Client: A tryptophan sits on a helix at the site I'm looking at, on a GIY-YIG domain-containing protein from Pseudomonadota. The binder is a nanobody, numbered sequentially rather than by an antibody scheme.

The target: MANEDRIIAVYMMANRKQGALYTGVTSHLVQRVWQHREGIFGGFTQKYGCKTLVWYELHDEISTAIAREKSLKSYRRKNKINLITERNPDWKDLWFEITG

The starting nanobody: QVQLQESGGGLVQAGGSLRLSCAASGNERSIRLLGWYRQAPGKEREFVAAIYGESFSWYADSVKGRFTISRDNAKNTVYLQMNSLKPEDTAVYYCASYASKYWGQGTQVTVSS

Backbone model:
């Protein structure tokens, strides 16, 4: 019943505006982004310092989020940048948006 | 602004228990995500536990099963119950508002063998 923290999303982390990009999916967006920001999630984001949440898309079901993540991972880099820039042209850190 | 006030630190023998408290004041958004960090002498500050909202919490691997974070929203107070304490848990423990990057002054926990 802890629905206050169950936020199912596909998301992208970056290390700078138009920098290295990481695409992921989670059922607990706040915890996952916190892990990336702290550098304890490991892998790509730890290696390249991808600590800024620059894009996310909410989903009602984890299965649709997983399908969407797979689709986004096949995007060319320019198309990922376009998705981010369309909704977040300044590539602002969206952390306060999801924690508030 | 956010104010964070830790209490409950002290000296305890290995195997003992302590409960830390963090009294938080500030708007709800700025204190919705609260956590505990610790810093041992000569080491970097490390994450211990966090709580988001009423009851969603997570822990560093080194303290899982021994420490429990909890929250009393009526008092805007977060607790860290520390059981089965080890000398390696000796550190200054800090309460932090992660969303607003505010930190308390710290409370010393010393675990003697």
């Amino acid at each position: 019943m802890a629905n206050e923290d169950r936020i199912i999303a596909v998301y992208m982390m970056a290390n700078r505006k138009q920098g290295a990009l990481y695409t992921g999916v989670t059922s607990h967006l706040v915890q996952r982004v916190w892990q990336h920001r702290e550098g304890i999630f490991g892998g790509f984001t730890q290696k390249y310092g991808c600590k800024t949440l620059v894009w996310y898309e909410l989903h009602d079901e984890i299965s649709t989020a997983i399908a969407r993540e797979k689709s986004l991972k096949s995007y060319r880099r320019k198309n990922k940048i376009n998705l981010i820039t369309e909704r977040n042209p300044d590539w602002k850190d969206l952390w306060f948006e999801i924690t508030g | 602004q956010v104010q964070l006030q830790e209490s409950g630190g002290g000296l305890v023998q290995a195997g003992g228990s302590l409960r830390l408290s963090c009294a938080a004041s500030g708007n709800e958004r700025s204190i919705r995500l609260l956590g505990w960090y610790r810093q041992a002498p000569g080491k970097e500050r490390e994450f211990v536990a966090a709580i988001y909202g009423e009851s969603f919490s997570w822990y560093a691997d080194s303290v899982k099963g021994r420490f429990t974070i909890s929250r009393d929203n009526a008092k805007n107070t977060v607790y860290l119950q520390m059981n089965s304490l080890k000398p390696e848990d000796t550190a200054v423990y800090y309460c932090a508002s992660y969303a607003s990057k505010y930190w308390g002054q710290g409370t010393q926990v010393t675990v003697s063998s």

Consultant: The structures are computed, and each swap's effect is inferred from the predicted interface, not measured. Each design is compared with the parent, the best so far.

Client: The first swap is S to W at position 100, in CDR3. What does the serine touch?

Consultant: Nothing I can assign, since the starting nanobody has no reliable placement. With the swap, predicted affinity is higher, and this becomes the parent. W100 lies against that helical tryptophan, the target's W34, and its broad ring probably supplies a nonpolar surface that serine lacks.

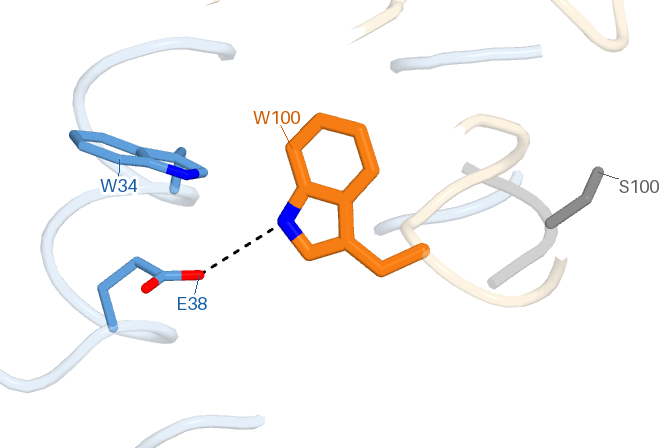
S to W at position 100 near target W34 and E38, with the old binder overlaid on the new pose, the old side chain gray, the new orange and target residues blue. Here and below, any dashes link polar atoms that lie close in one sampled model; the description keeps to bonds found in a majority of the models.

Client: What about L to Q at position 33, in CDR1?

Consultant: L33 nestles against the target's V30, W95 and T99. The swap is predicted to be strongly deleterious, and the nanobody loses its defined position. A polar amide is probably a poor match for this largely hydrophobic patch.

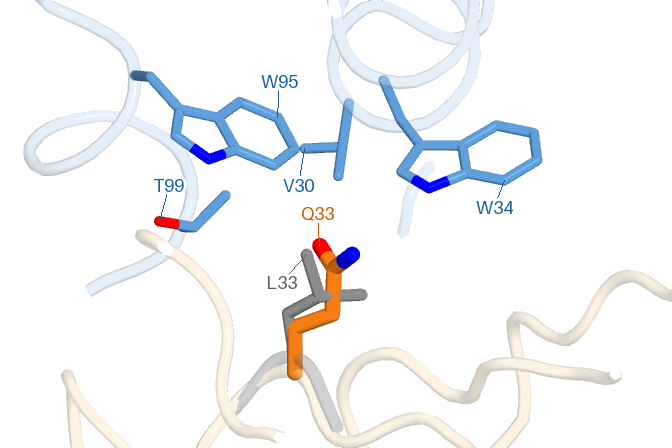
L to Q at position 33, overlaid on the parent's pose, with target V30, W34, W95 and T99.

Client: And R to Y at position 29, in the same loop?

Consultant: R29 rests against the target's last residue, G100. The modelled interaction gets much weaker, with no dependable pose. A rigid ring may be hard to accommodate there, though the contacts don't establish that.

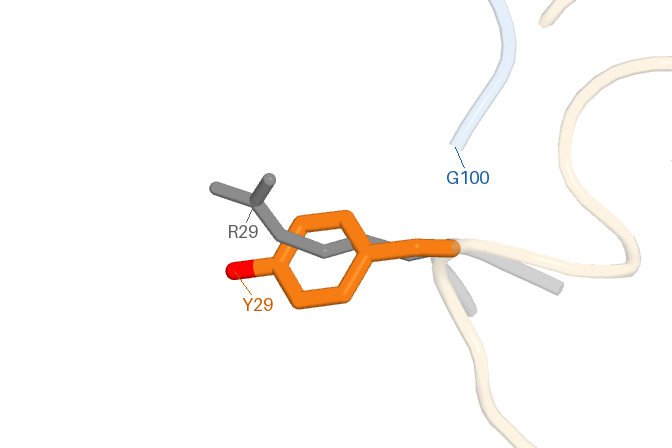
R to Y at position 29, overlaid on the parent's pose, with target G100.

Client: In CDR2, how does Y to R at position 52 fare?

Consultant: Y52 touches the target's D5 and V30 and hydrogen-bonds to the backbone of its I98. Predicted affinity is lower, so tyrosine stays. Arginine bonds to the backbone of target G100 instead, which apparently doesn't repay the lost ring packing.

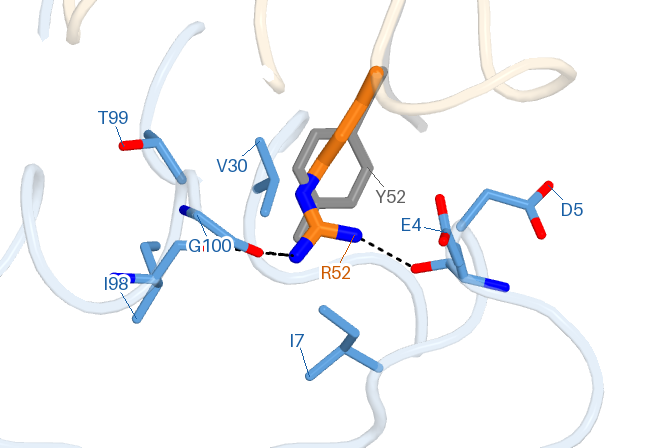
Y to R at position 52, with target residues including D5, V30, I98 and G100.

Client: What does S to A at position 55 do?

Consultant: This CDR2 serine has no consistent target contact in the parent. The swap is predicted to be highly deleterious, leaving the placement uncertain. The contacts don't explain it; perhaps the hydroxyl helps shape the loop.

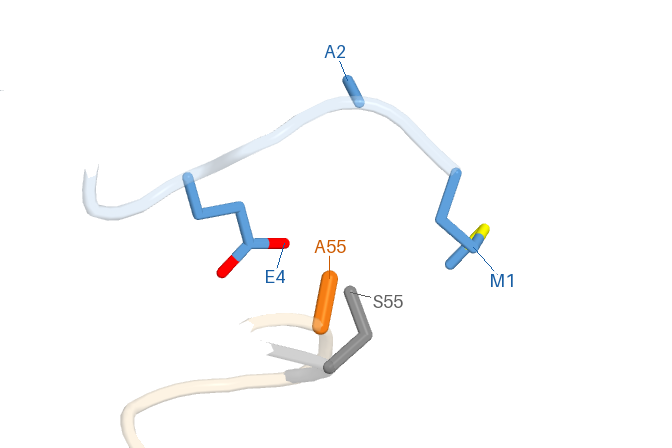
S to A at position 55, overlaid on the parent's pose, with target M1, A2 and E4.

Client: Next door, F to Y at position 56?

Consultant: F56 lies against the target's D5 and Q31. The modelled interaction gets stronger, and Y56 joins W100 in the parent. Tyrosine keeps those contacts, reaches target H28 and hydrogen-bonds to Q31. The hydroxyl likely suits this polar edge while the ring goes on packing.

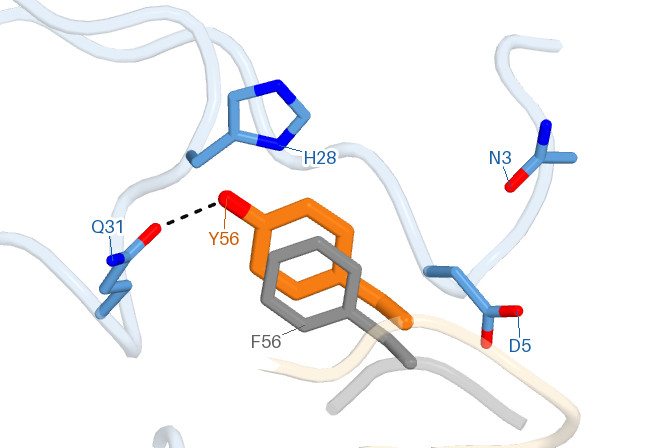
F to Y at position 56, with target N3, D5, H28 and Q31.

Client: How about L to Y at position 33?

Consultant: The leucine still meets target V30, W95 and T99. Predicted affinity is far lower, and no convincing arrangement emerges. Since glutamine also fares badly, the patch seems to need a side chain both compact and nonpolar.

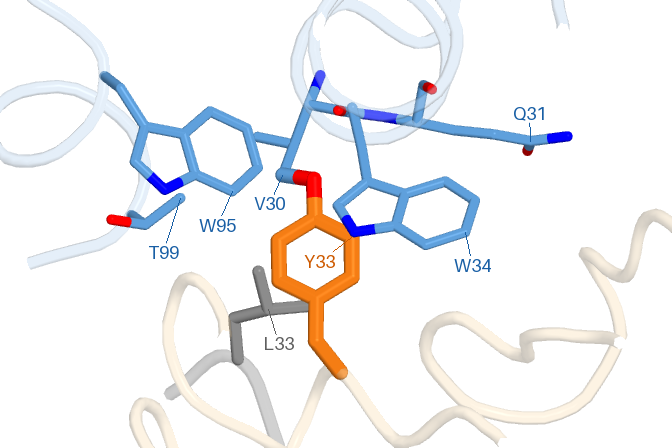
L to Y at position 33, with target V30, Q31, W34, W95 and T99.

Client: Back in CDR3, A to G at position 99?

Consultant: A99 contacts the target's W95 and F96. This swap is predicted to be beneficial and is carried forward. The G99 backbone hydrogen-bonds to W95, and the binder's Y98 now meets target G100, although its Y52 loses the bond to target I98. Removing the methyl may let the loop settle closer or bend differently.

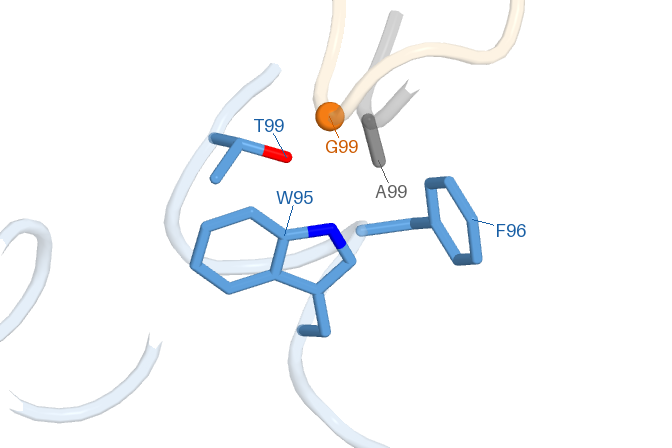
A to G at position 99, with target W95, F96 and T99.

Client: And R to G at position 29?

Consultant: In this parent, R29 only grazes the target's T99 and G100. The swap is predicted to be neutral and isn't kept. Glycine makes no lasting contact, while the binder's R32 gains contact with target G100 and bonds to the backbones of target E97 and G100. R29 looks dispensable, perhaps because R32 can compensate.

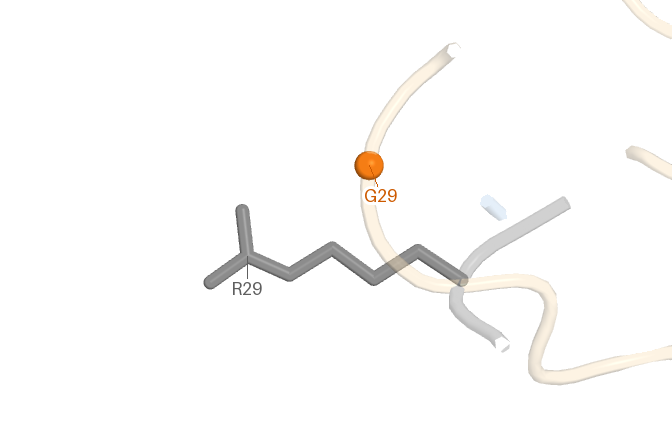
R to G at position 29, with the old binder overlaid on the new pose and no target residue near enough to draw.

Client: What happens with W to L at position 58, in CDR2?

Consultant: W58 leans on the target's helix at Q31 and W34. The modelled interaction gets far weaker, and the pose is no longer well defined. Leucine is hydrophobic too, but probably too small to cover the same surface.

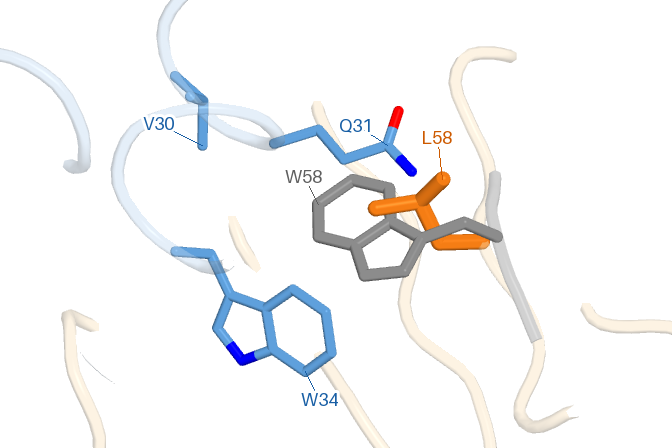
W to L at position 58, overlaid on the parent's pose, with target V30, Q31 and W34.

Client: Then E to V at position 54?

Consultant: E54, in CDR2, hydrogen-bonds to target D5 through its backbone. Predicted affinity is about the same, so the parent stands. Valine keeps that bond, which likely explains the tolerance. Elsewhere, the binder's R29 gains bonds to the backbones of target E97 and G100, its K101 meets target F96, and its S55 loses a bond to D5.

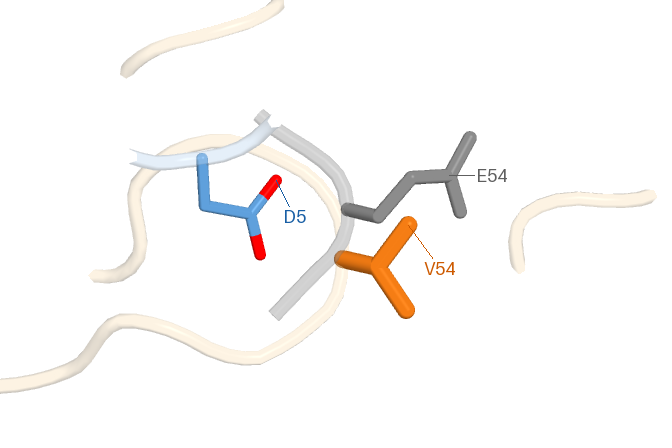
E to V at position 54, with target D5.

Client: What of Y to S at position 52?

Consultant: Y52 now spans the target's D5, I7 and V30. Serine is predicted to be severely deleterious, with no trustworthy placement. Taken with the arginine design, this suggests the ring matters and a hydroxyl alone can't replace it.

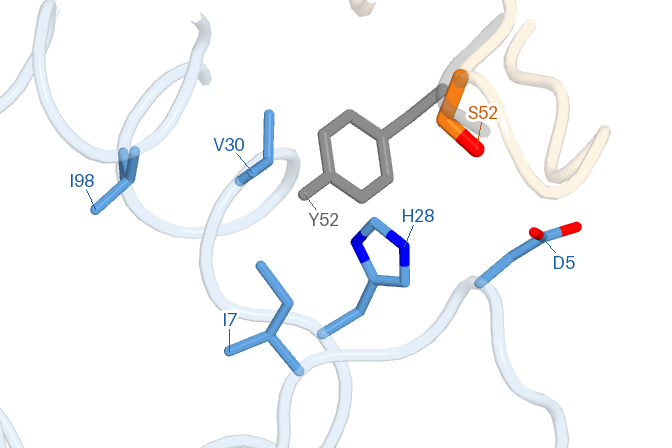
Y to S at position 52, overlaid on the parent's pose, with target D5, I7, H28, V30 and I98.

Client: And W to H at position 58?

Consultant: The tryptophan covers target Q31 and W34, as before. Predicted affinity is much lower, and the nanobody finds no settled position. Histidine is aromatic but smaller and more polar, so both swaps here point to a need for a large, mostly nonpolar ring.

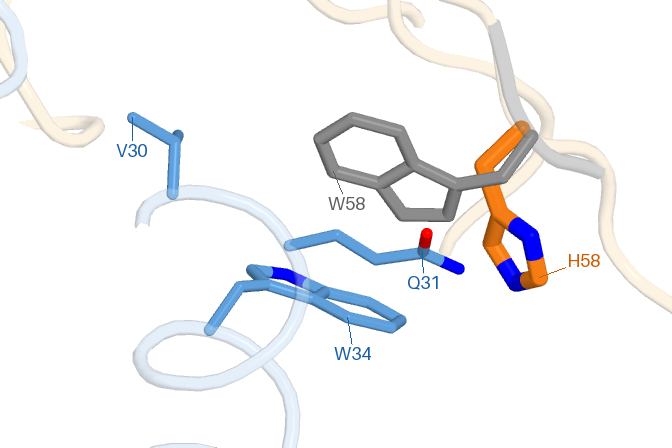
W to H at position 58, overlaid on the parent's pose, with target V30, Q31 and W34.

Client: How does G to N at position 99 compare with the parent?

Consultant: G99 supplies the backbone bond to target W95. With asparagine, the modelled interaction gets much weaker and the pose becomes doubtful. A side chain probably crowds the loop's approach.

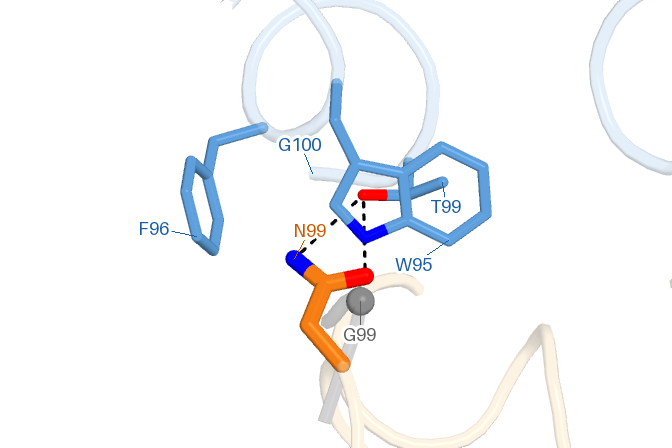
G to N at position 99, with target W95, F96, T99 and G100.

Client: And G to T at position 99?

Consultant: The same bond to target W95 is at stake. Threonine is predicted to be strongly deleterious, again without a clear placement. Alanine, asparagine and threonine all trail glycine, suggesting either tight space or a backbone shape that glycine adopts most easily.

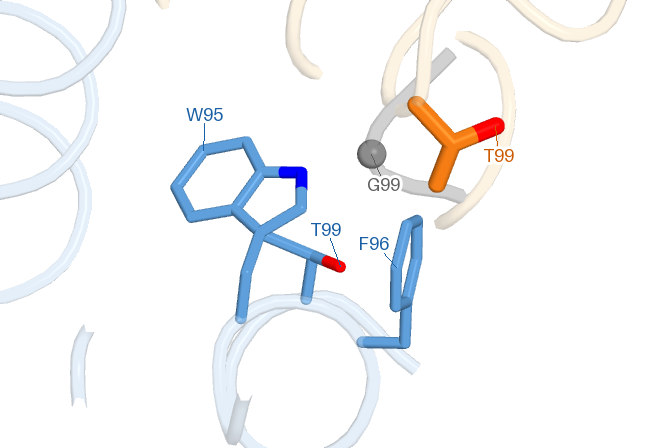
G to T at position 99, with target W95, F96 and T99.

Client: What about R to Q at position 29?

Consultant: R29 just brushes target T99 and G100. Predicted affinity is essentially unchanged, and the parent stays. Glutamine skims the same residues, so the positive charge seems unnecessary here.

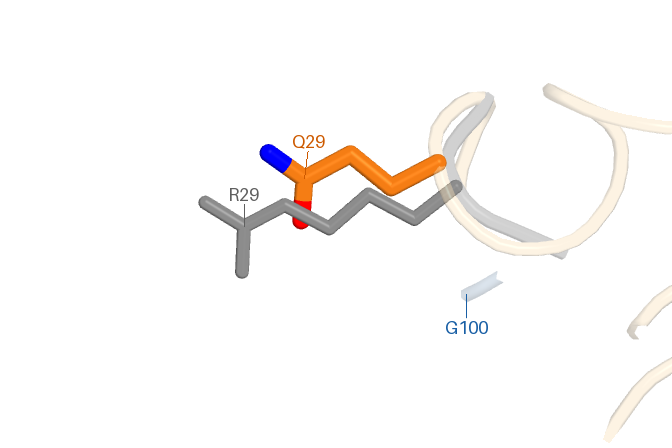
R to Q at position 29, with target G100.

Client: And L to Y at position 33, now that the parent carries G99?

Consultant: L33 retains its contacts with target V30, W95 and T99. Once more the modelled interaction gets far weaker, with no reliable pose. The altered CDR3 apparently makes no room for tyrosine.

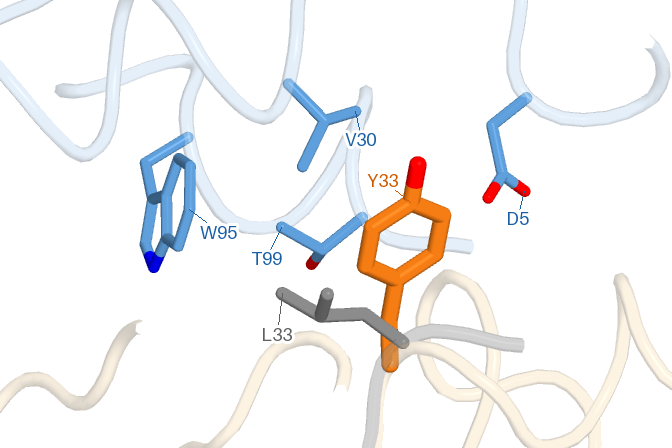
L to Y at position 33, with target D5, V30, W95 and T99.

Client: Which design comes out best overall?

Consultant: The one combining S to W at position 100, F to Y at position 56 and A to G at position 99. Its predicted affinity is far higher than the starting nanobody's, and its interface is confidently modelled.

Its sequence: QVQLQESGGGLVQAGGSLRLSCAASGNERSIRLLGWYRQAPGKEREFVAAIYGESYSWYADSVKGRFTISRDNAKNTVYLQMNSLKPEDTAVYYCASYGWKYWGQGTQVTVSS

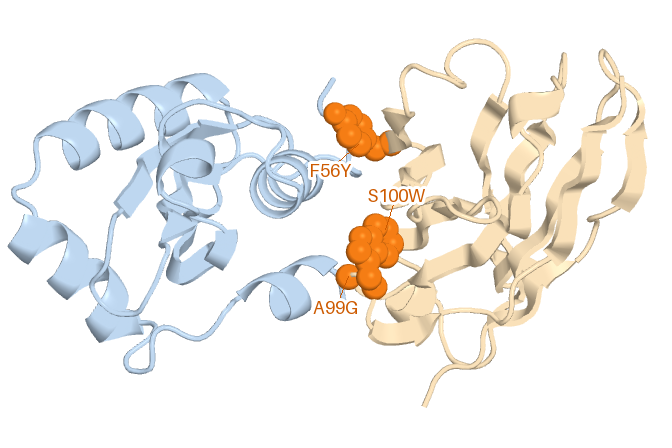
The whole final complex, with the target pale blue, the binder pale orange and side chains that differ from the start as orange spheres.

Client: So what does this target want from a binder?

Consultant: The predictions favor aromatic residues around the target's W34. The binder's W58, W100 and framework F47 lie against it, and framework Y37 hydrogen-bonds to it, though no swap tests those framework positions. They also favor a compact, nonpolar leucine at binder position 33 against target V30, W95 and T99, a tyrosine ring at 52 across target D5, I7 and V30, and a tyrosine at 56 to bond with target Q31. Glycine is preferred at 99, where the backbone bonds to target W95.

On the binder, the predictions argue against smaller residues at 58, polar or bulky ones at 33, losing the ring at 52 and adding a side chain at 99. Alanine at 55 and tyrosine at 29 are also disfavored, for less clear reasons. There is more freedom at 54, which accepts valine, and 29 does tolerate glycine or glutamine.